A lysine on one helix of the target, a Rha family transcriptional regulator from Pseudomonas, stands out in this site: both chains of the starting antibody Fv contact it. The surrounding surface mixes other basic residues with hydrophobic and small polar side chains.

Target sequence: MQDFLRACDTVVEEANTKNLATLMSMPPVSLLQRANANYDGAWFNVKHLYSLLLHTDDMRPLAALAGEFGYSILKTDQPKAIDIHEALGRATLEFAEVTVETHAAMADGRVDQVERARILREIDHAESALAQLKASVKVA

Starting Fv: VH: EVQLVESGGGLVQPGGSLRLSCAASGFTLSRHDMSWVRQAPGKGLEWVSVIEPIGFTNYADSVKGRFTISRHNSKNTLYLQMNSLRAEDTAVYYCARFQLGFDVWGQGTTVTVSS VL: DIVMTQSPSFLSASVGDRVTITCRASQGGEDSYVAWYQQKPGKAPKLLIYATDELQSGVPSRFSGSGSGTEFTLTISSLQPEDFATYYCQQGDEDARTTFGQGTKLEIK

Co-folded model of the target and the binder:
Amino acid sequence: MQDFLRACDTVVEEANTKNLATLMSMPPVSLLQRANANYDGAWFNVKHLYSLLLHTDDMRPLAALAGEFGYSILKTDQPKAIDIHEALGRATLEFAEVTVETHAAMADGRVDQVERARILREIDHAESALAQLKASVKVA
Amino acid sequence: EVQLVESGGGLVQPGGSLRLSCAASGFTLSRHDMSWVRQAPGKGLEWVSVIEPIGFTNYADSVKGRFTISRHNSKNTLYLQMNSLRAEDTAVYYCARFQLGFDVWGQGTTVTVSS
Amino acid sequence: DIVMTQSPSFLSASVGDRVTITCRASQGGEDSYVAWYQQKPGKAPKLLIYATDELQSGVPSRFSGSGSGTEFTLTISSLQPEDFATYYCQQGDEDARTTFGQGTKLEIK
């Protein structure tokens, strides 16, 4: 709960409070009080959270909430479905690249920041290829 | 430019039904609290119903159970289904966007309930 | 439901006068706020003041709002010929329910 409440507070504090409050149809003082993690006189409810996410497009509160339950969030990009054999080939290639990069980075016994970034980028590519395979299987 | 245009008003007999439409342009309707507000001839303004972005709805007691607010997001259009109409429902009906006040109004559409 | 009561219901004034219209809510709290509207015959209402004291874009600065809790006021500091109209207050709440006052008709003296 603490990480979630702090995330809500941070998003509100970083915003133009008057403009955000108008978009959310909340008085500015009410928005600040309800988002304040240390104020116990008023709460952020489901409607406030939905409106905050809607008007800021800042998903840190959603990510923090998911993280408290042992989950992460992933933006639903709807990759275009392609031929299933092609999608499978792409996914296989991308995973092989993760293996190569990870193996090369571990040859020194340590993974530095450049190597870590490279490995994580290849993991992102593999995840995207799997999402495309999944979309292609669904329409096959 | 932000605009709301109502349609669907007309003459209807008591107990009848009518559906009002409100087409929005220049903004995304589903991102805002949207309301119907009516004004009987020679009378003041009366809030009728609201639909919120999350999908919650609410109604004035005078229409609850008879009227249904809804929207079609891809058409950017708000609706008011009015059933079991009564003479006291005779009014000009406005759709309006709410942001700590109704900042955008349509021109209104007239509903007359008469034998 | 909240009842919004405007005072006065009718007001006669001259150009240049300072005019005050009061709106009282039957219920209110720290999150209570009102909006004020002007309506001329045959026209949709026009928002003047939102969030109790915020001037809507394009509205002359002679209009101002104030108040808190259950008591709210609209003030026109120097009445102009185009200001003769009917004025409404309106309160919103957490459940997105809302109530208008009965209106104040402002007429030329």

Binder residues carry the prefix H: for the heavy chain or L: for the light chain, and are numbered sequentially along each chain. Residues without a prefix, such as that lysine, K47, belong to the target. All structures and binding effects here are computed estimates that await experimental confirmation.

## Mutant 1: L:E94->Q

L:E94->Q is predicted to leave the binder about as potent as the starting design. In CDR-L3, the glutamate forms a salt bridge with R34, a backbone hydrogen bond to K47 and a hydrogen bond to H48. Glutamine, similar in shape but neutral, keeps only the H48 bond. The lost interactions appear to contribute little on balance, and the starting design remains the running best.

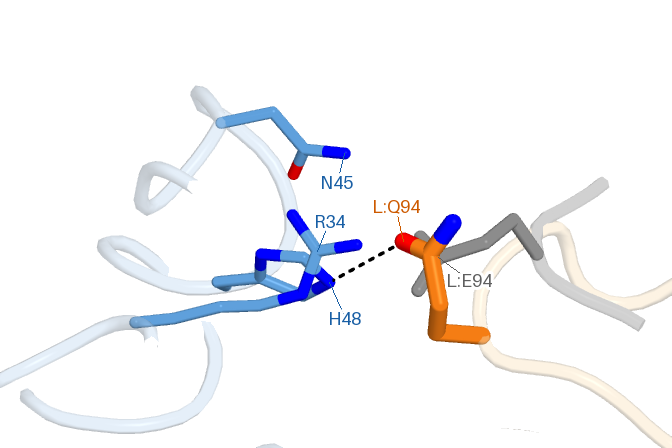
L:E94->Q beside R34, N45 and H48, with the old side chain in gray, the new one in orange and target residues in blue. Dashes in these pictures mark polar contacts in a single prediction; the discussion ignores those that don't recur across predictions.

## Mutant 2: H:F98->Q

H:F98->Q is predicted to strengthen binding. This CDR-H3 residue only grazes S25, whether it is phenylalanine or glutamine, so its own contacts do not explain the gain. New packing appears elsewhere: H:I54 against K47, H:L100 against T22 and L:E54 against K18. Replacing the rigid ring with a flexible polar side chain may let the loops settle closer to the target. The mutation is carried forward.

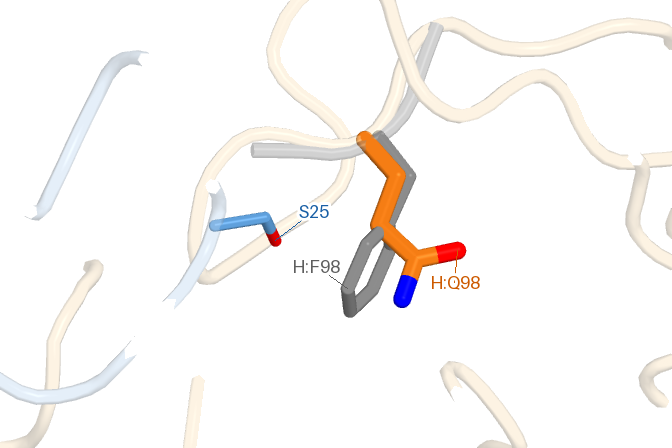
H:F98->Q near target residue S25.

## Mutant 3: L:E54->D

With L:E54->D, the modelled complex seems about as tightly bound as the running best. The CDR-L2 glutamate both lies against K18 and forms a salt bridge with it. Aspartate, one methylene shorter, gives up the packing but preserves the charge pair. Either acid seems to serve here, and the running best keeps its glutamate.

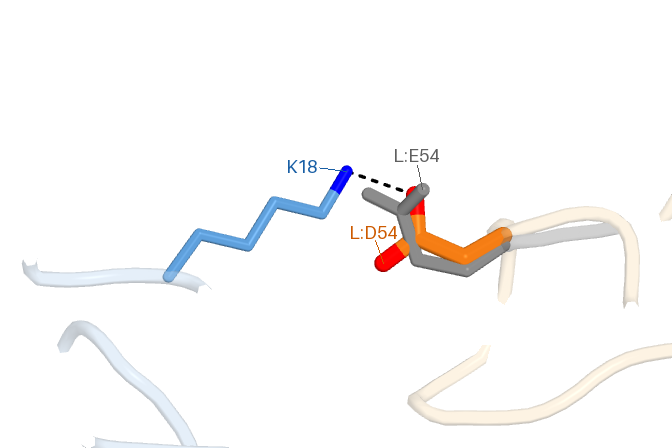
L:E54->D opposite target residue K18.

## Mutant 4: H:E52->F

For H:E52->F, the computed call is better than the running best. The CDR-H2 glutamate packs against K47 and pairs with its charge, whereas phenylalanine offers packing alone. A lysine has a long hydrocarbon stem that suits an aromatic ring, and the ring avoids the cost of stripping water from a carboxylate, which may explain why the trade pays. In the light chain, L:E94 gains contact with M26 while L:Y33 loses its packing against P27. The mutation joins H:F98->Q in the running best.

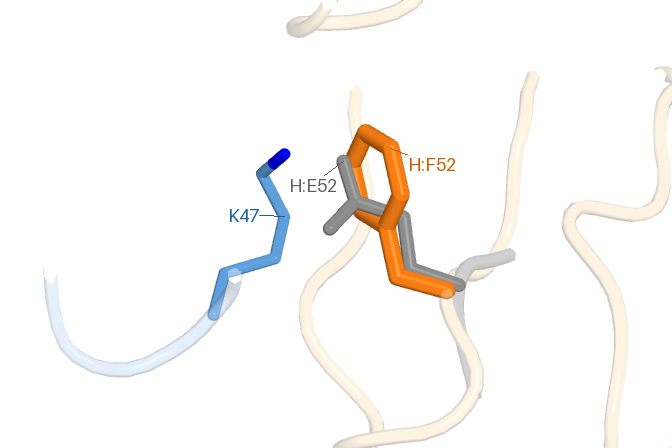
H:E52->F alongside target residue K47.

## Mutant 5: H:P53->S

H:P53->S is expected to make a far looser binder than the running best. Proline in CDR-H2 rests against Y50 and L54, which serine hardly reaches. H:F56 also loses its packing against K47, and a gained hydrogen bond from L:E94 to H48 does not compensate. Proline probably supplies both a fitted nonpolar surface and a constraint on the loop's shape, so it stays.

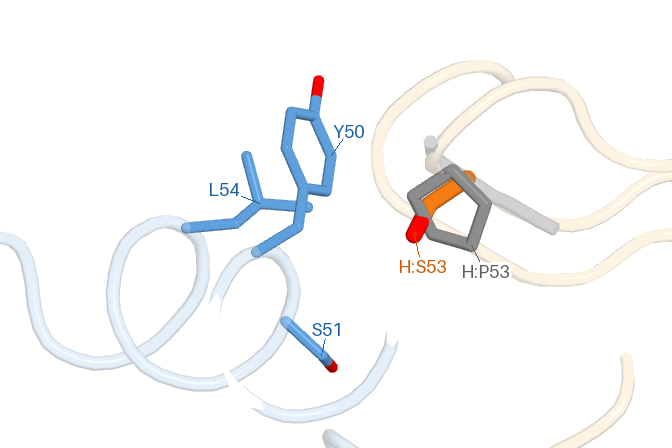
H:P53->S with target residues Y50, S51 and L54.

## Mutant 6: H:R31->S

H:R31->S may leave the binder's predicted potency level with the running best. The CDR-H1 arginine leans on L54 and makes a backbone hydrogen bond to H55. Serine loses the L54 contact but keeps that bond, which needs no long side chain. The arginine's reach and charge therefore look dispensable, though the mutation is not adopted.

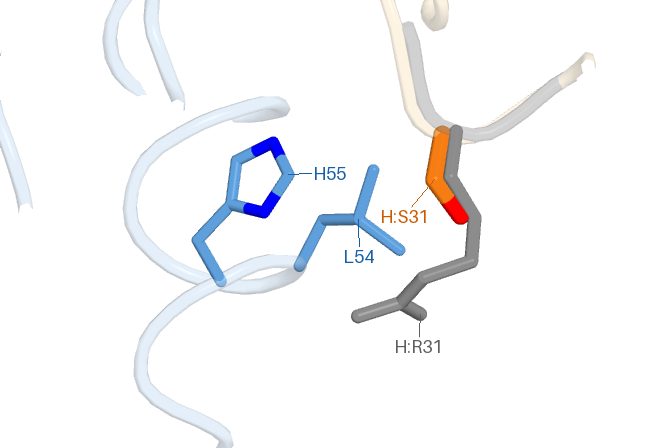
H:R31->S beside target residues L54 and H55.

## Mutant 7: H:H32->Y

H:H32->Y is predicted to leave binding essentially unchanged. Histidine at this CDR-H1 position only brushes H55, and tyrosine brushes both L23 and H55. The larger ring makes no substantial contact, which fits the lack of effect. The running best retains histidine.

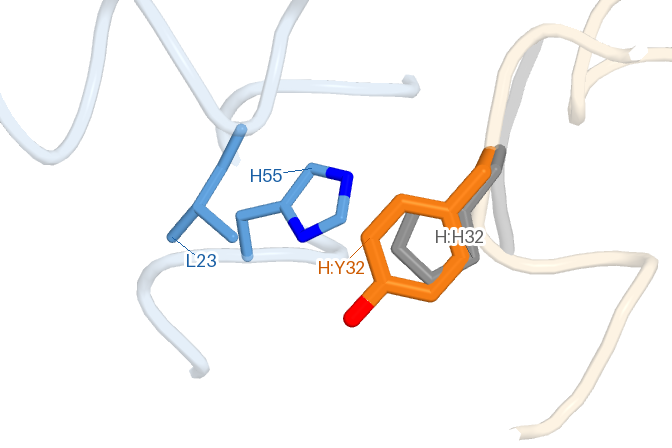
H:H32->Y near target residues L23 and H55.

## Mutant 8: H:F56->Y

With H:F56->Y, the modelled complex appears to hold together about as well as the running best. Phenylalanine in CDR-H2 covers V46 and K47, while tyrosine packs against K47 alone. Keeping an aromatic ring on the lysine may be enough, and the added hydroxyl brings no evident benefit. Phenylalanine is kept.

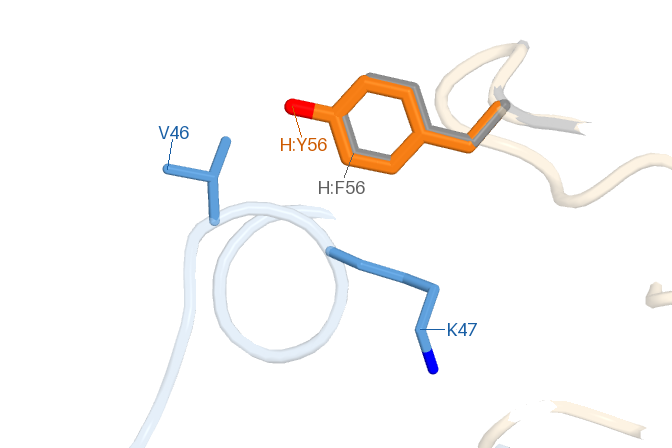
H:F56->Y with target residues V46 and K47.

## Mutant 9: L:D31->N

For L:D31->N, the computed call is no real difference. This CDR-L1 aspartate pairs with R34 in the starting design, but in the running best it hydrogen-bonds to S30. Asparagine has only glancing contact with P27, S30 and Q33, while L:E94 gains packing against R34. Either the S30 bond is worth little or the new packing offsets its loss. Aspartate remains.

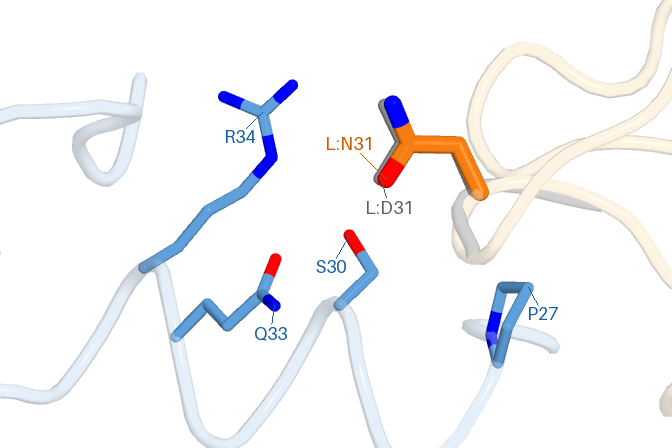
L:D31->N among target residues P27, S30, Q33 and R34.

## Mutant 10: H:P53->M

H:P53->M is predicted to make a looser binder than the running best. Methionine keeps proline's contacts with Y50 and L54 and extends to M24, S51 and H55. Elsewhere, L:E94 gains a hydrogen bond to H48 but loses its packing against M26, and H:F56 comes off K47. Serine causes that same H:F56 loss, suggesting that proline positions the loop for its neighbors. Methionine's nonpolar surface may explain why it suffers less than serine, but proline is retained.

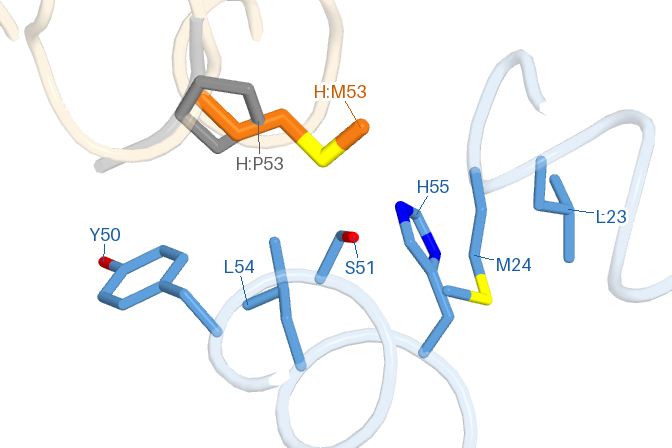
H:P53->M with target residues L23, M24, Y50, S51, L54 and H55.

## Mutant 11: H:Q99->I

H:Q99->I is expected to render the binder less potent than the running best. Both side chains at this CDR-H3 position sit against T22, but the backbone hydrogen bond to S25 moves from H:L100 to H:Q98. Isoleucine branches right next to the backbone and may push the loop into a less favorable shape. The mutation is dropped.

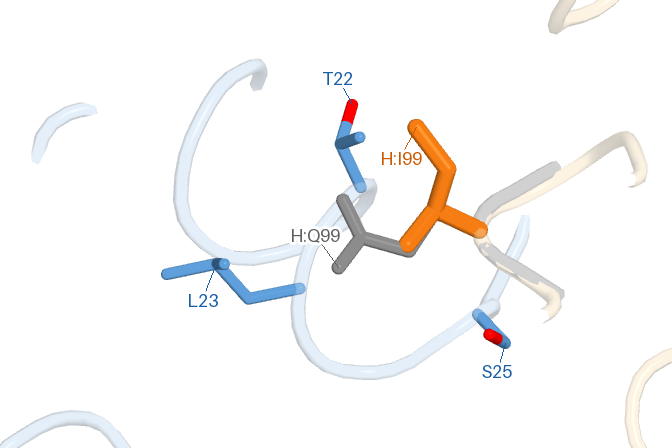
H:Q99->I beside target residues T22, L23 and S25.

## Mutant 12: H:I54->R

H:I54->R is predicted to weaken binding severely. The CDR-H2 isoleucine nestles against V46, K47 and Y50. The mutant cannot be placed reliably on the target, so its contacts are unknown. A plausible reading is that a long, positively charged side chain fits poorly on a largely nonpolar patch next to a lysine. Isoleucine stays.

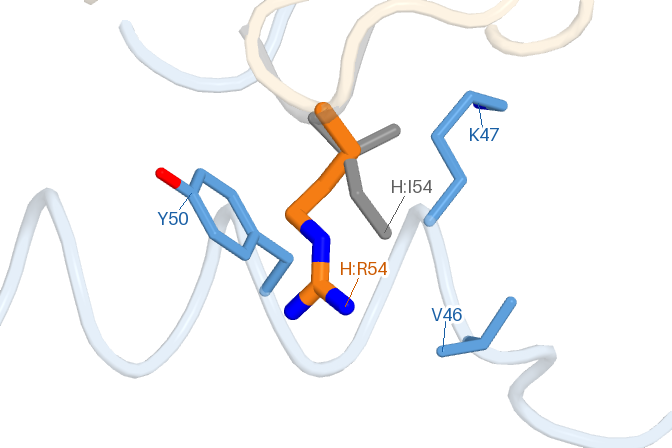
H:I54->R laid onto the running best's pose, with target residues V46, K47 and Y50.

## Mutant 13: H:Q99->Y

With H:Q99->Y, the modelled complex seems more loosely bound than the running best. Tyrosine keeps glutamine's contact with T22 and adds L23, so the contacts alone do not account for the decline. The bulky, rigid ring may be awkward to accommodate in this part of CDR-H3. Glutamine is kept.

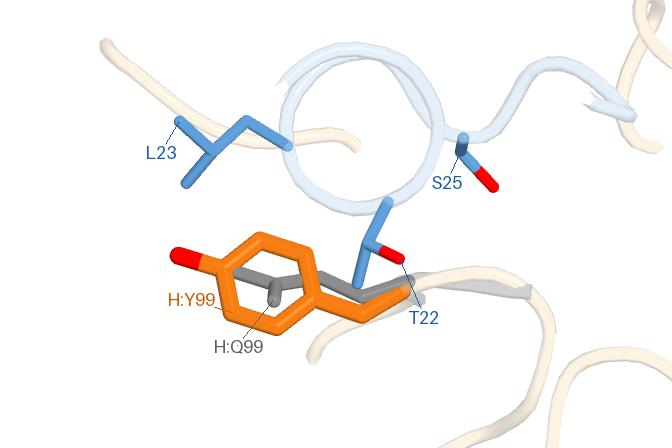
H:Q99->Y near target residues T22, L23 and S25.

## Mutant 14: H:Q99->L

H:Q99->L is expected to make the binder neither appreciably tighter nor looser than the running best. Like tyrosine, leucine adds L23 to the T22 contact, yet it carries no apparent penalty. Since glutamine and leucine fare alike while isoleucine and tyrosine fare worse, shape probably matters more here than polarity. The running best is unchanged.

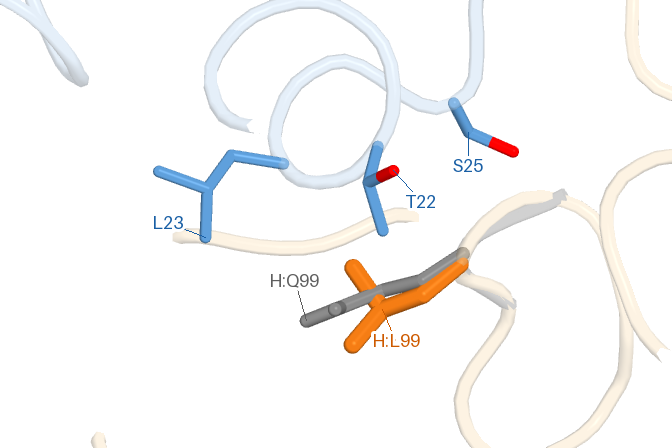
H:Q99->L with target residues T22, L23 and S25.

## The overall best and what the target favors

The best design carries H:F98->Q and H:E52->F. It is predicted to bind far better than the starting Fv, although confidence in its modelled interface is only moderate.

Final Fv: VH: EVQLVESGGGLVQPGGSLRLSCAASGFTLSRHDMSWVRQAPGKGLEWVSVIFPIGFTNYADSVKGRFTISRHNSKNTLYLQMNSLRAEDTAVYYCARQQLGFDVWGQGTTVTVSS VL: DIVMTQSPSFLSASVGDRVTITCRASQGGEDSYVAWYQQKPGKAPKLLIYATDELQSGVPSRFSGSGSGTEFTLTISSLQPEDFATYYCQQGDEDARTTFGQGTKLEIK

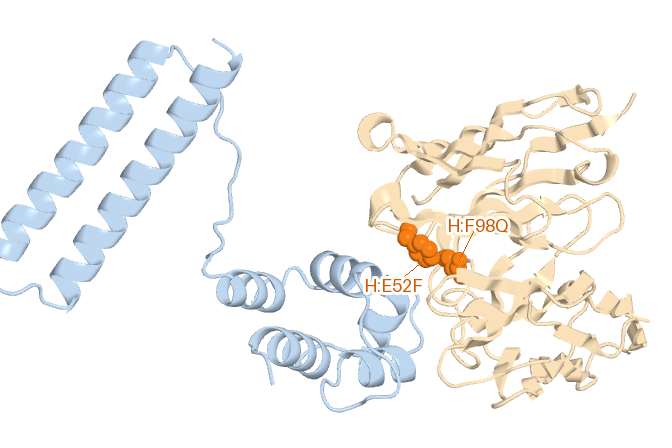
The whole final complex, with the target in pale blue, the binder in pale orange and the side chains from H:E52->F and H:F98->Q as orange spheres.

The predictions favor a nonpolar CDR-H2 face against V46, K47, Y50 and L54. That means phenylalanine over glutamate at H:52, proline at H:53, a hydrophobic residue such as isoleucine at H:54, and phenylalanine or tyrosine at H:56. In CDR-H3, they favor glutamine over phenylalanine at H:98 and glutamine or leucine at H:99. Beside these, H:L100 spans T22, S25, M26 and P27 and bonds to S25 through its backbone, though its contribution is untested.

The light chain supplies salt bridges from L:E54 to K18, L:E94 to R34 and L:D95 to K47. Conservative single changes at L:31, L:54 and L:94 make little predicted difference, as do the mutations tried at H:31 and H:32. The changes to avoid are replacing the proline at H:53, even with a residue that touches more of the target, putting arginine at H:54, and placing a beta-branched or bulky aromatic side chain at H:99.